The target is dihydrofolate reductase from the bed bug Cimex lectularius, an enzyme that regenerates tetrahydrofolate. The site is a largely hydrophobic cleft between helices and loops, rimmed with charged residues, and the binder is a 63-residue miniprotein.

Target sequence: MKLNLIVAICESRGIGNKGKLPWRLKSEMEYFSEITTACDKPGKINAVLMGRKTWDSIPKKFKPLPRRLNVILSHSLKNEDTDNVLYAQSFPQALEKLSTMREKLNKLWVIGGLMIYKEALEHPSCDKVYLTKIYKNFECDTFLPELPLHFDVTKDDAVPQGMQEENGIQYEVLVYQNQNQNKV

Starting binder: GFFDEIIETMRSLSEEELRELWDEYLEFVSNGISDKFLYLRAMAYIFDKNGIKTFEDFLEFLQ

All structures here are computed, and every statement about binding is a prediction from a modeled interface, not a measurement. Each variant is compared with the baseline, the best design so far, and mutations are always in the binder.

The first variant combines Phe3Tyr, Phe28Trp, Phe37Leu and Leu38Ile. Phe3 lies against target Lys26, Met29 and Glu30, Phe28 against target Asp56, Ser57 and Pro59, and Leu38 against target Met29 and Phe32. Phe37 reaches from a loop into the target pocket formed by Phe32, Thr54, Ile58, Leu65 and Ile111. If these go ahead, the baseline is predicted to remain much the better binder. The variant has no reliable pose, so we can only infer that side-chain shape matters at one or more of these positions.

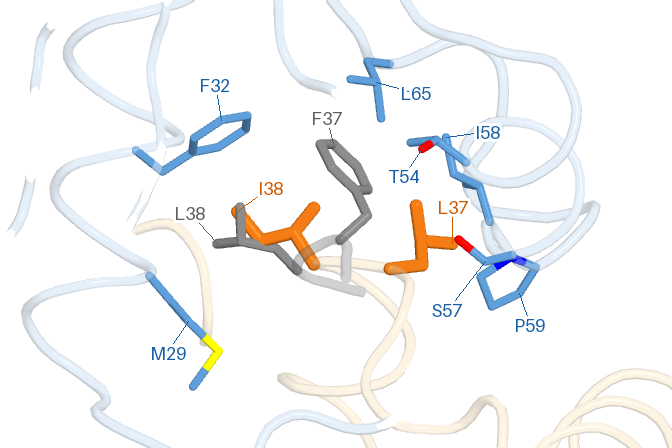
Phe37Leu and Leu38Ile, laid onto the earlier pose near target Met29, Phe32 and Ile58, with old side chains gray, new ones orange and target residues blue. Each close-up shows one of several predicted models, with close polar atoms joined by dashes; the text goes by what most predictions agree on, which may be fewer bonds.

Asp48Glu lengthens a helix 3 acid that just brushes target Arg24. The mutation leaves predicted affinity about the same and is not kept. Glu48 forms a salt bridge with that arginine, but water may compete for the charges and limit the benefit.

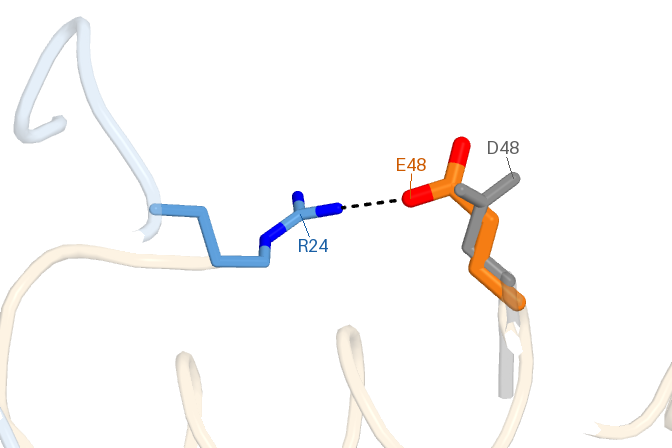
Asp48Glu beside target Arg24.

Lys36Tyr replaces a loop lysine that grazes target Gly19. When it is modeled, the complex is essentially unaffected, and the baseline stays. The tyrosine finds no lasting partner, and a few packing contacts slip elsewhere.

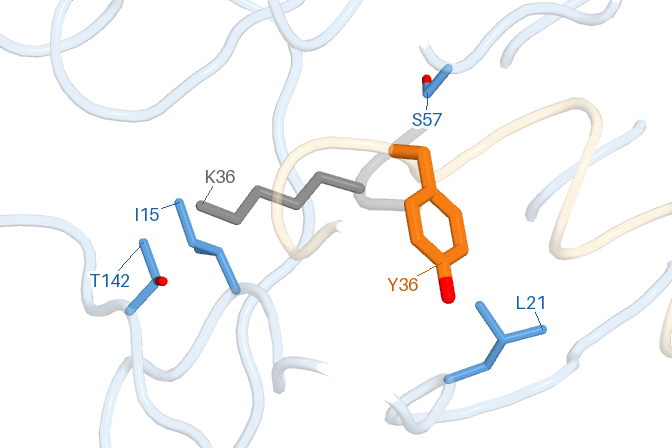
Lys36Tyr near target Ile15, Leu21, Ser57 and Thr142.

Next, Lys36Tyr is paired with Met43Phe, in helix 3, where the methionine only skims target Pro59 and Phe62. Bearing both, the binder is predicted to bind more strongly, and this becomes the baseline. Phe43 settles against both residues, and binder Tyr39 adds contact with target Ile58. Since Tyr36 alone was neutral and still lacks a stable partner, the gain probably comes from the ring at 43 covering this hydrophobic patch.

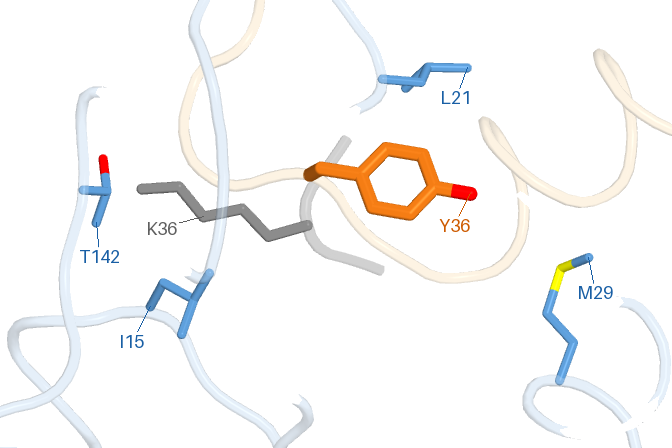
Lys36Tyr near target Ile15, Leu21, Met29 and Thr142.

Phe28Leu shrinks a helix 2 side chain that now rests on target Ser57 and Pro59. In silico, it should raise affinity, and it is carried forward. Leu28 retains only the serine contact, while binder Tyr45 picks up target Arg24. The contacts do not really explain the gain; perhaps the smaller residue lets the binder seat more comfortably.

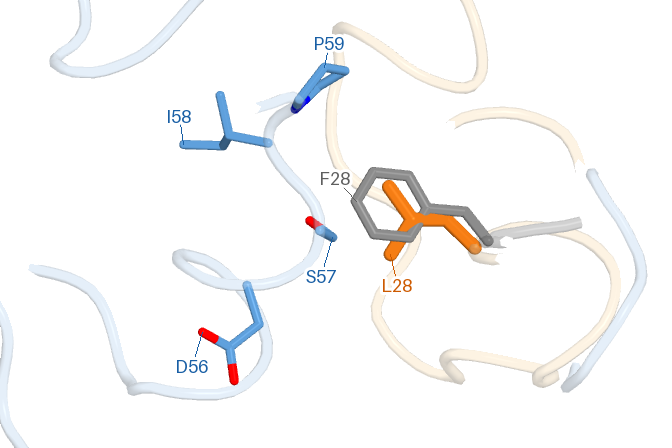
Phe28Leu beside target Asp56, Ser57, Ile58 and Pro59.

Ser34Leu alters a loop serine lying loosely near target Gly16, Asn17, Lys18, Asp141 and Thr142. It makes predicted binding weaker and is dropped. Leucine does pack on target Lys18, but with the loop in this arrangement its surroundings are polar, which may suit serine better.

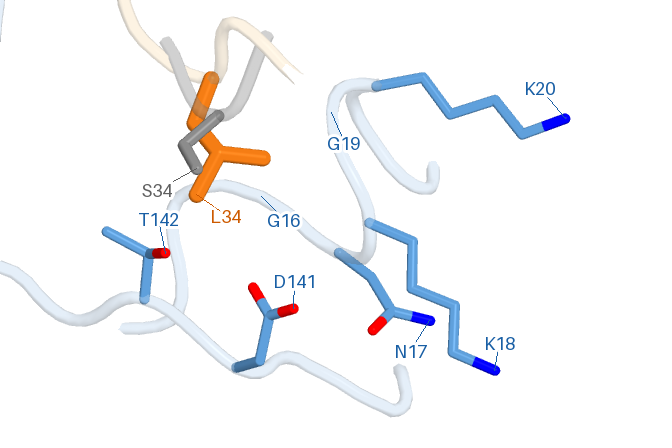
Ser34Leu near target residues Gly16 to Lys20, Asp141 and Thr142.

The next variant carries Phe3Leu, Phe37Asn, Leu40Asn and Tyr45Arg. The two phenylalanines hold their original sites, Leu40 lightly touches target Leu21 and Ser57, and Tyr45 leans on target Arg24 and Lys26. With these in place, the baseline is expected to be the better binder by far. Leu3 no longer packs on target Met29, and Asn37 gives up the pocket for a hydrogen bond to target Ser57. Arg45 gains a salt bridge with target Glu166, but the new polar contacts apparently cannot replace the lost hydrophobic packing.

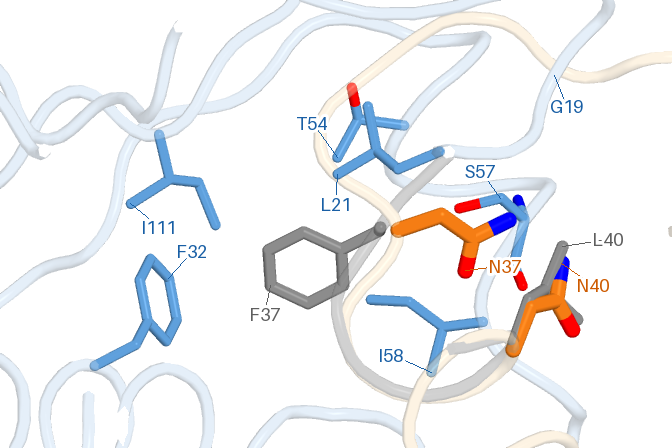
Phe37Asn and Leu40Asn near target Leu21, Phe32, Ser57 and Ile58.

Ile6Val, Ser34Tyr, Tyr36Thr and Tyr39Phe come together. Ile6 touches target Phe62, Ser34 sits by the polar rim, and Tyr39 covers target Ile58, Pro59, Phe62 and Leu65. In the current baseline, Tyr36 hydrogen-bonds to the target backbone at Asn17, Gly19 and Lys20 and packs on target Leu21. The mutations compromise predicted affinity and are discarded. Val6 and Phe39 keep their partners, while Tyr34 moves to target Lys53 and Thr36 to the backbone of target Ile111. That loop rearrangement is a plausible cause, though no mutation is isolated.

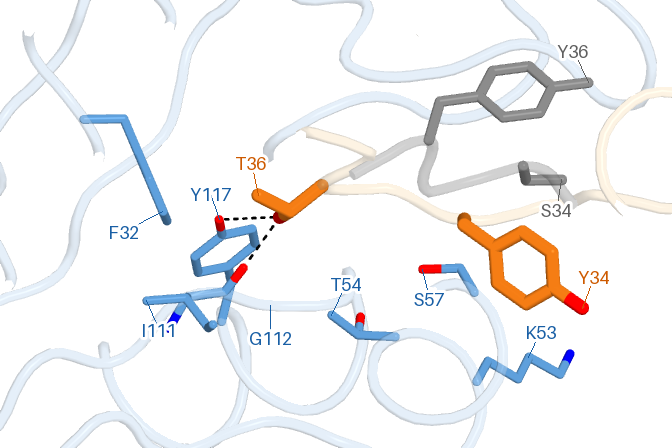
Tyr36Thr and Ser34Tyr near target Lys53, Thr54 and Ile111, with the old binder laid onto the new pose.

Glu17Thr and Glu24Asn remove two helix 2 acids. Glu17 forms a salt bridge with target Lys61, while Glu24 packs on target Pro59 and hydrogen-bonds to the backbone of target Lys60. When the pair is modeled, the complex is greatly destabilized, so the baseline stands. Both polar links disappear, suggesting that this lysine-rich loop prefers long, negatively charged partners.

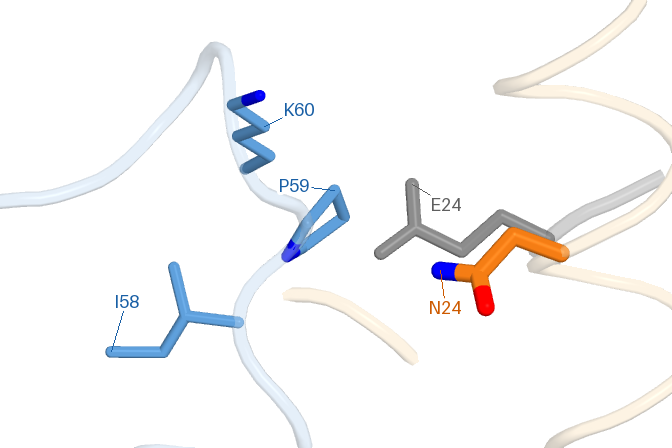
Glu24Asn beside target Ile58, Pro59 and Lys60.

Another variant brings Phe2Tyr, Glu17Ser, Leu40Lys and Arg41Lys. Phe2 contacts target Met29 and Ser33, Glu17 pairs with target Lys61, Leu40 is marginal, and Arg41 lies on target Trp23 and Met29. With these substitutions, the binder is predicted to bind far less strongly, and none is kept. Tyr2 retains its contacts, Lys40 reaches target Leu21, and Lys41 pairs with target Glu28. Ser17 loses the salt bridge, a likely contributor, and extra positive charge near a basic rim may also hurt.

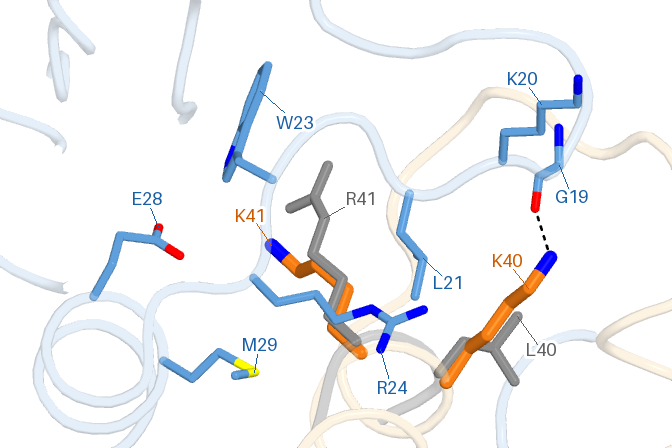
Arg41Lys and Leu40Lys near target Leu21, Trp23, Glu28 and Met29.

Asp48Glu returns on a baseline where the aspartate already forms a salt bridge with target Arg24. In silico, it should not appreciably alter affinity, and Asp48 stays. Glutamate makes the same bridge, so either length seems to serve.

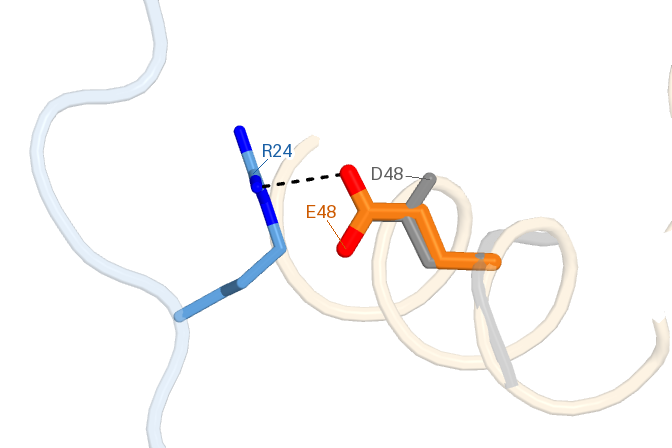
Asp48Glu with target Arg24.

Gly32Pro, Ile33Glu and Ser34Leu rewrite the loop, accompanied by Ala44Asp in helix 3. Gly32 grazes target Lys18 and Gly19, Ile33 rests on target Ser57, Ser34 remains by the polar rim, and Ala44 touches target Arg24. Together they make predicted binding stronger, and all four enter the baseline. Pro32 has no persistent contact, Glu33 just reaches target Lys53, and Asp44 sits against target Arg24. Leu34 now packs on target Asp56 and Ser57, and binder Asp35 gains a backbone hydrogen bond with target Lys53. Leucine at 34 was unfavorable alone, so its neighbors may have reshaped the loop to give it a better site, although the credit cannot be divided.

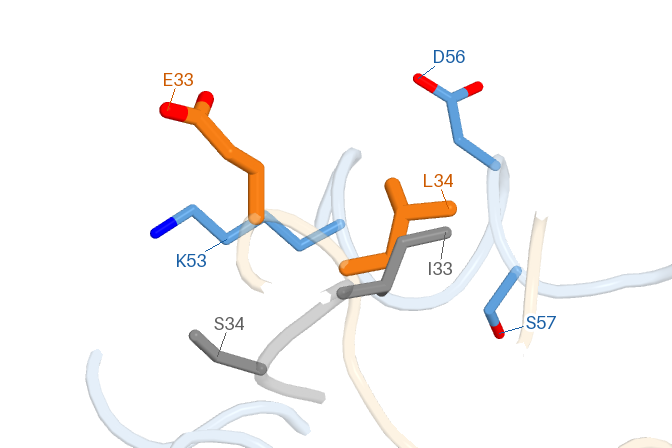
Ser34Leu and Ile33Glu near target Lys53, Asp56 and Ser57, with the old binder laid onto the new pose.

Phe3Asp and Phe37Val replace the ring lying on target Lys26, Met29 and Glu30 and the ring in the pocket. If they go ahead, the baseline is predicted to be far the stronger binder. Asp3 pairs with target Lys26, but loses Met29 and approaches the like charge of Glu30. Val37 falls short of target Phe32, Leu65 and Ile111, and binder Asp35 loses its hydrogen bonds to target Thr54. Either mutation could account for the loss.

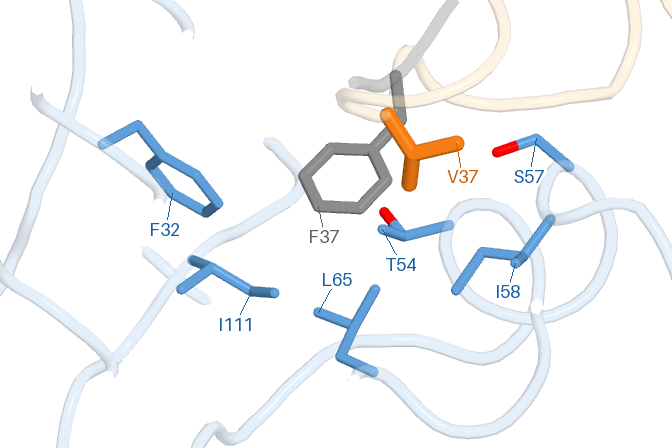
Phe37Val among target Phe32, Thr54, Ser57, Ile58, Leu65 and Ile111.

Glu24Trp exchanges the acid that packs on target Pro59 and Lys60 and hydrogen-bonds to the latter's backbone. The mutation severely compromises predicted affinity and is dropped. Tryptophan packs on target Ile58 and Pro59, but the hydrogen bond is gone and binder Leu28 is displaced from the proline. Asn24 also lacked that bond, so both reach and polarity probably matter here.

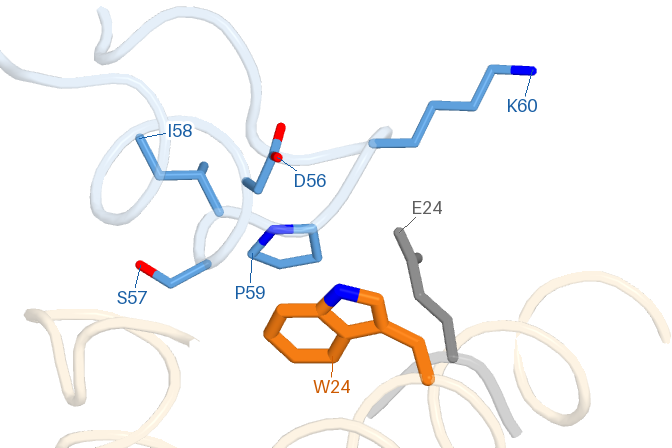
Glu24Trp beside target residues Asp56 to Lys60.

Glu33Gln neutralizes a loop residue on the fringe of target Lys53. When it is modeled, the complex is about as stable as before, and Glu33 is retained. Glutamine makes the same glancing contact, so this charge seems to contribute little.

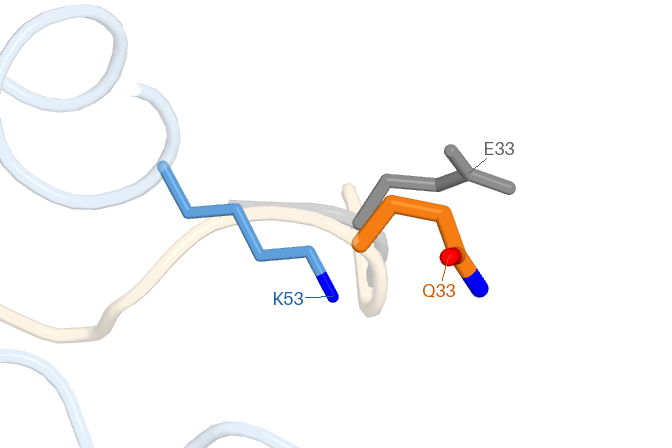
Glu33Gln near target Lys53.

Met10Phe, Pro32Gly, Leu34Val and Tyr36Glu are combined. Met10, in helix 1, grazes target Phe62, and Pro32 has no regular partner. Leu34 lies on target Asp56 and Ser57, while Tyr36 packs on target Lys20 and Leu21 and makes a backbone hydrogen bond with target Gly19. Bearing these, the binder is expected to bind less strongly, and the baseline holds. Phe10 packs on target Phe62, but Val34 keeps only the serine, Glu36 makes just faint contacts, and binder Asp35 lets go of target Thr54. A looser loop may outweigh the added ring.

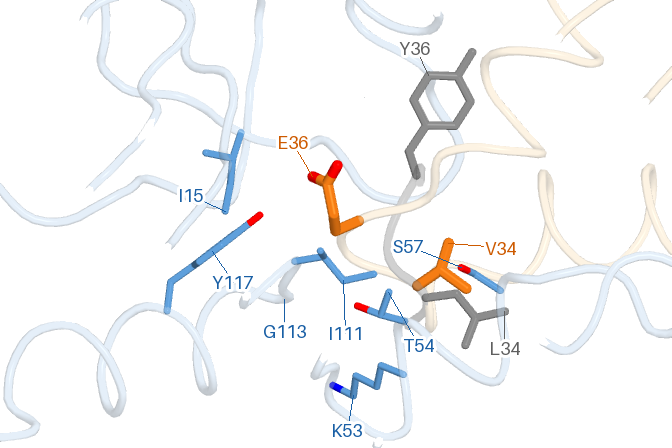
Tyr36Glu and Leu34Val near target Ile15, Thr54, Ser57 and Tyr117, with the old binder laid onto the new pose.

The best design therefore carries Phe28Leu, Gly32Pro, Ile33Glu, Ser34Leu, Lys36Tyr, Met43Phe and Ala44Asp. Its interface is confidently modeled, and it is predicted to bind far better than the start.

Final binder: GFFDEIIETMRSLSEEELRELWDEYLELVSNPELDYFLYLRAFDYIFDKNGIKTFEDFLEFLQ

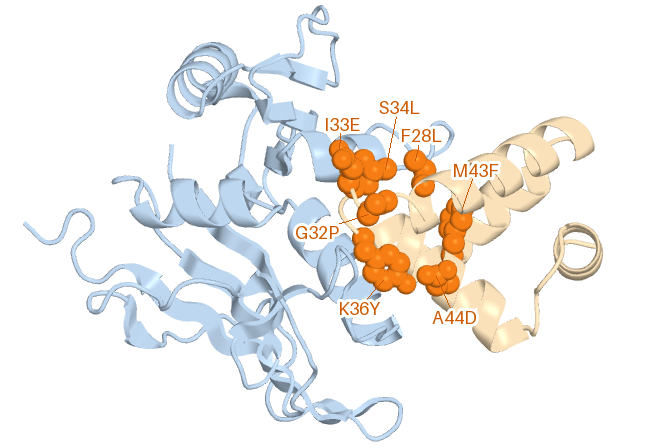
The final complex, with the target pale blue, the binder pale orange and side chains that differ from the start as orange spheres.

For this target, the predictions favor aromatic rings on the hydrophobic surfaces: binder Phe37 in the pocket by target Phe32 and Ile111, Phe3 on target Met29, and Tyr39 and Phe43 over target Pro59 and Phe62. Every variant replacing Phe3 and Phe37 fares much worse, though the two are never changed separately. Leucine is preferred to phenylalanine at binder position 28.

At the basic rim, the predictions favor binder Glu24 on the backbone of target Lys60 and Glu17 opposite target Lys61, while either acid at binder position 48 suits target Arg24. The binder loop from 32 to 36 is best treated as a unit that holds Asp35 against target Lys53 and Thr54, with the charge at 33 optional. The changes to avoid are small or polar replacements for the anchoring rings, shortening the two helix 2 glutamates, a bulky ring at 24, and leucine at 34 in the original loop.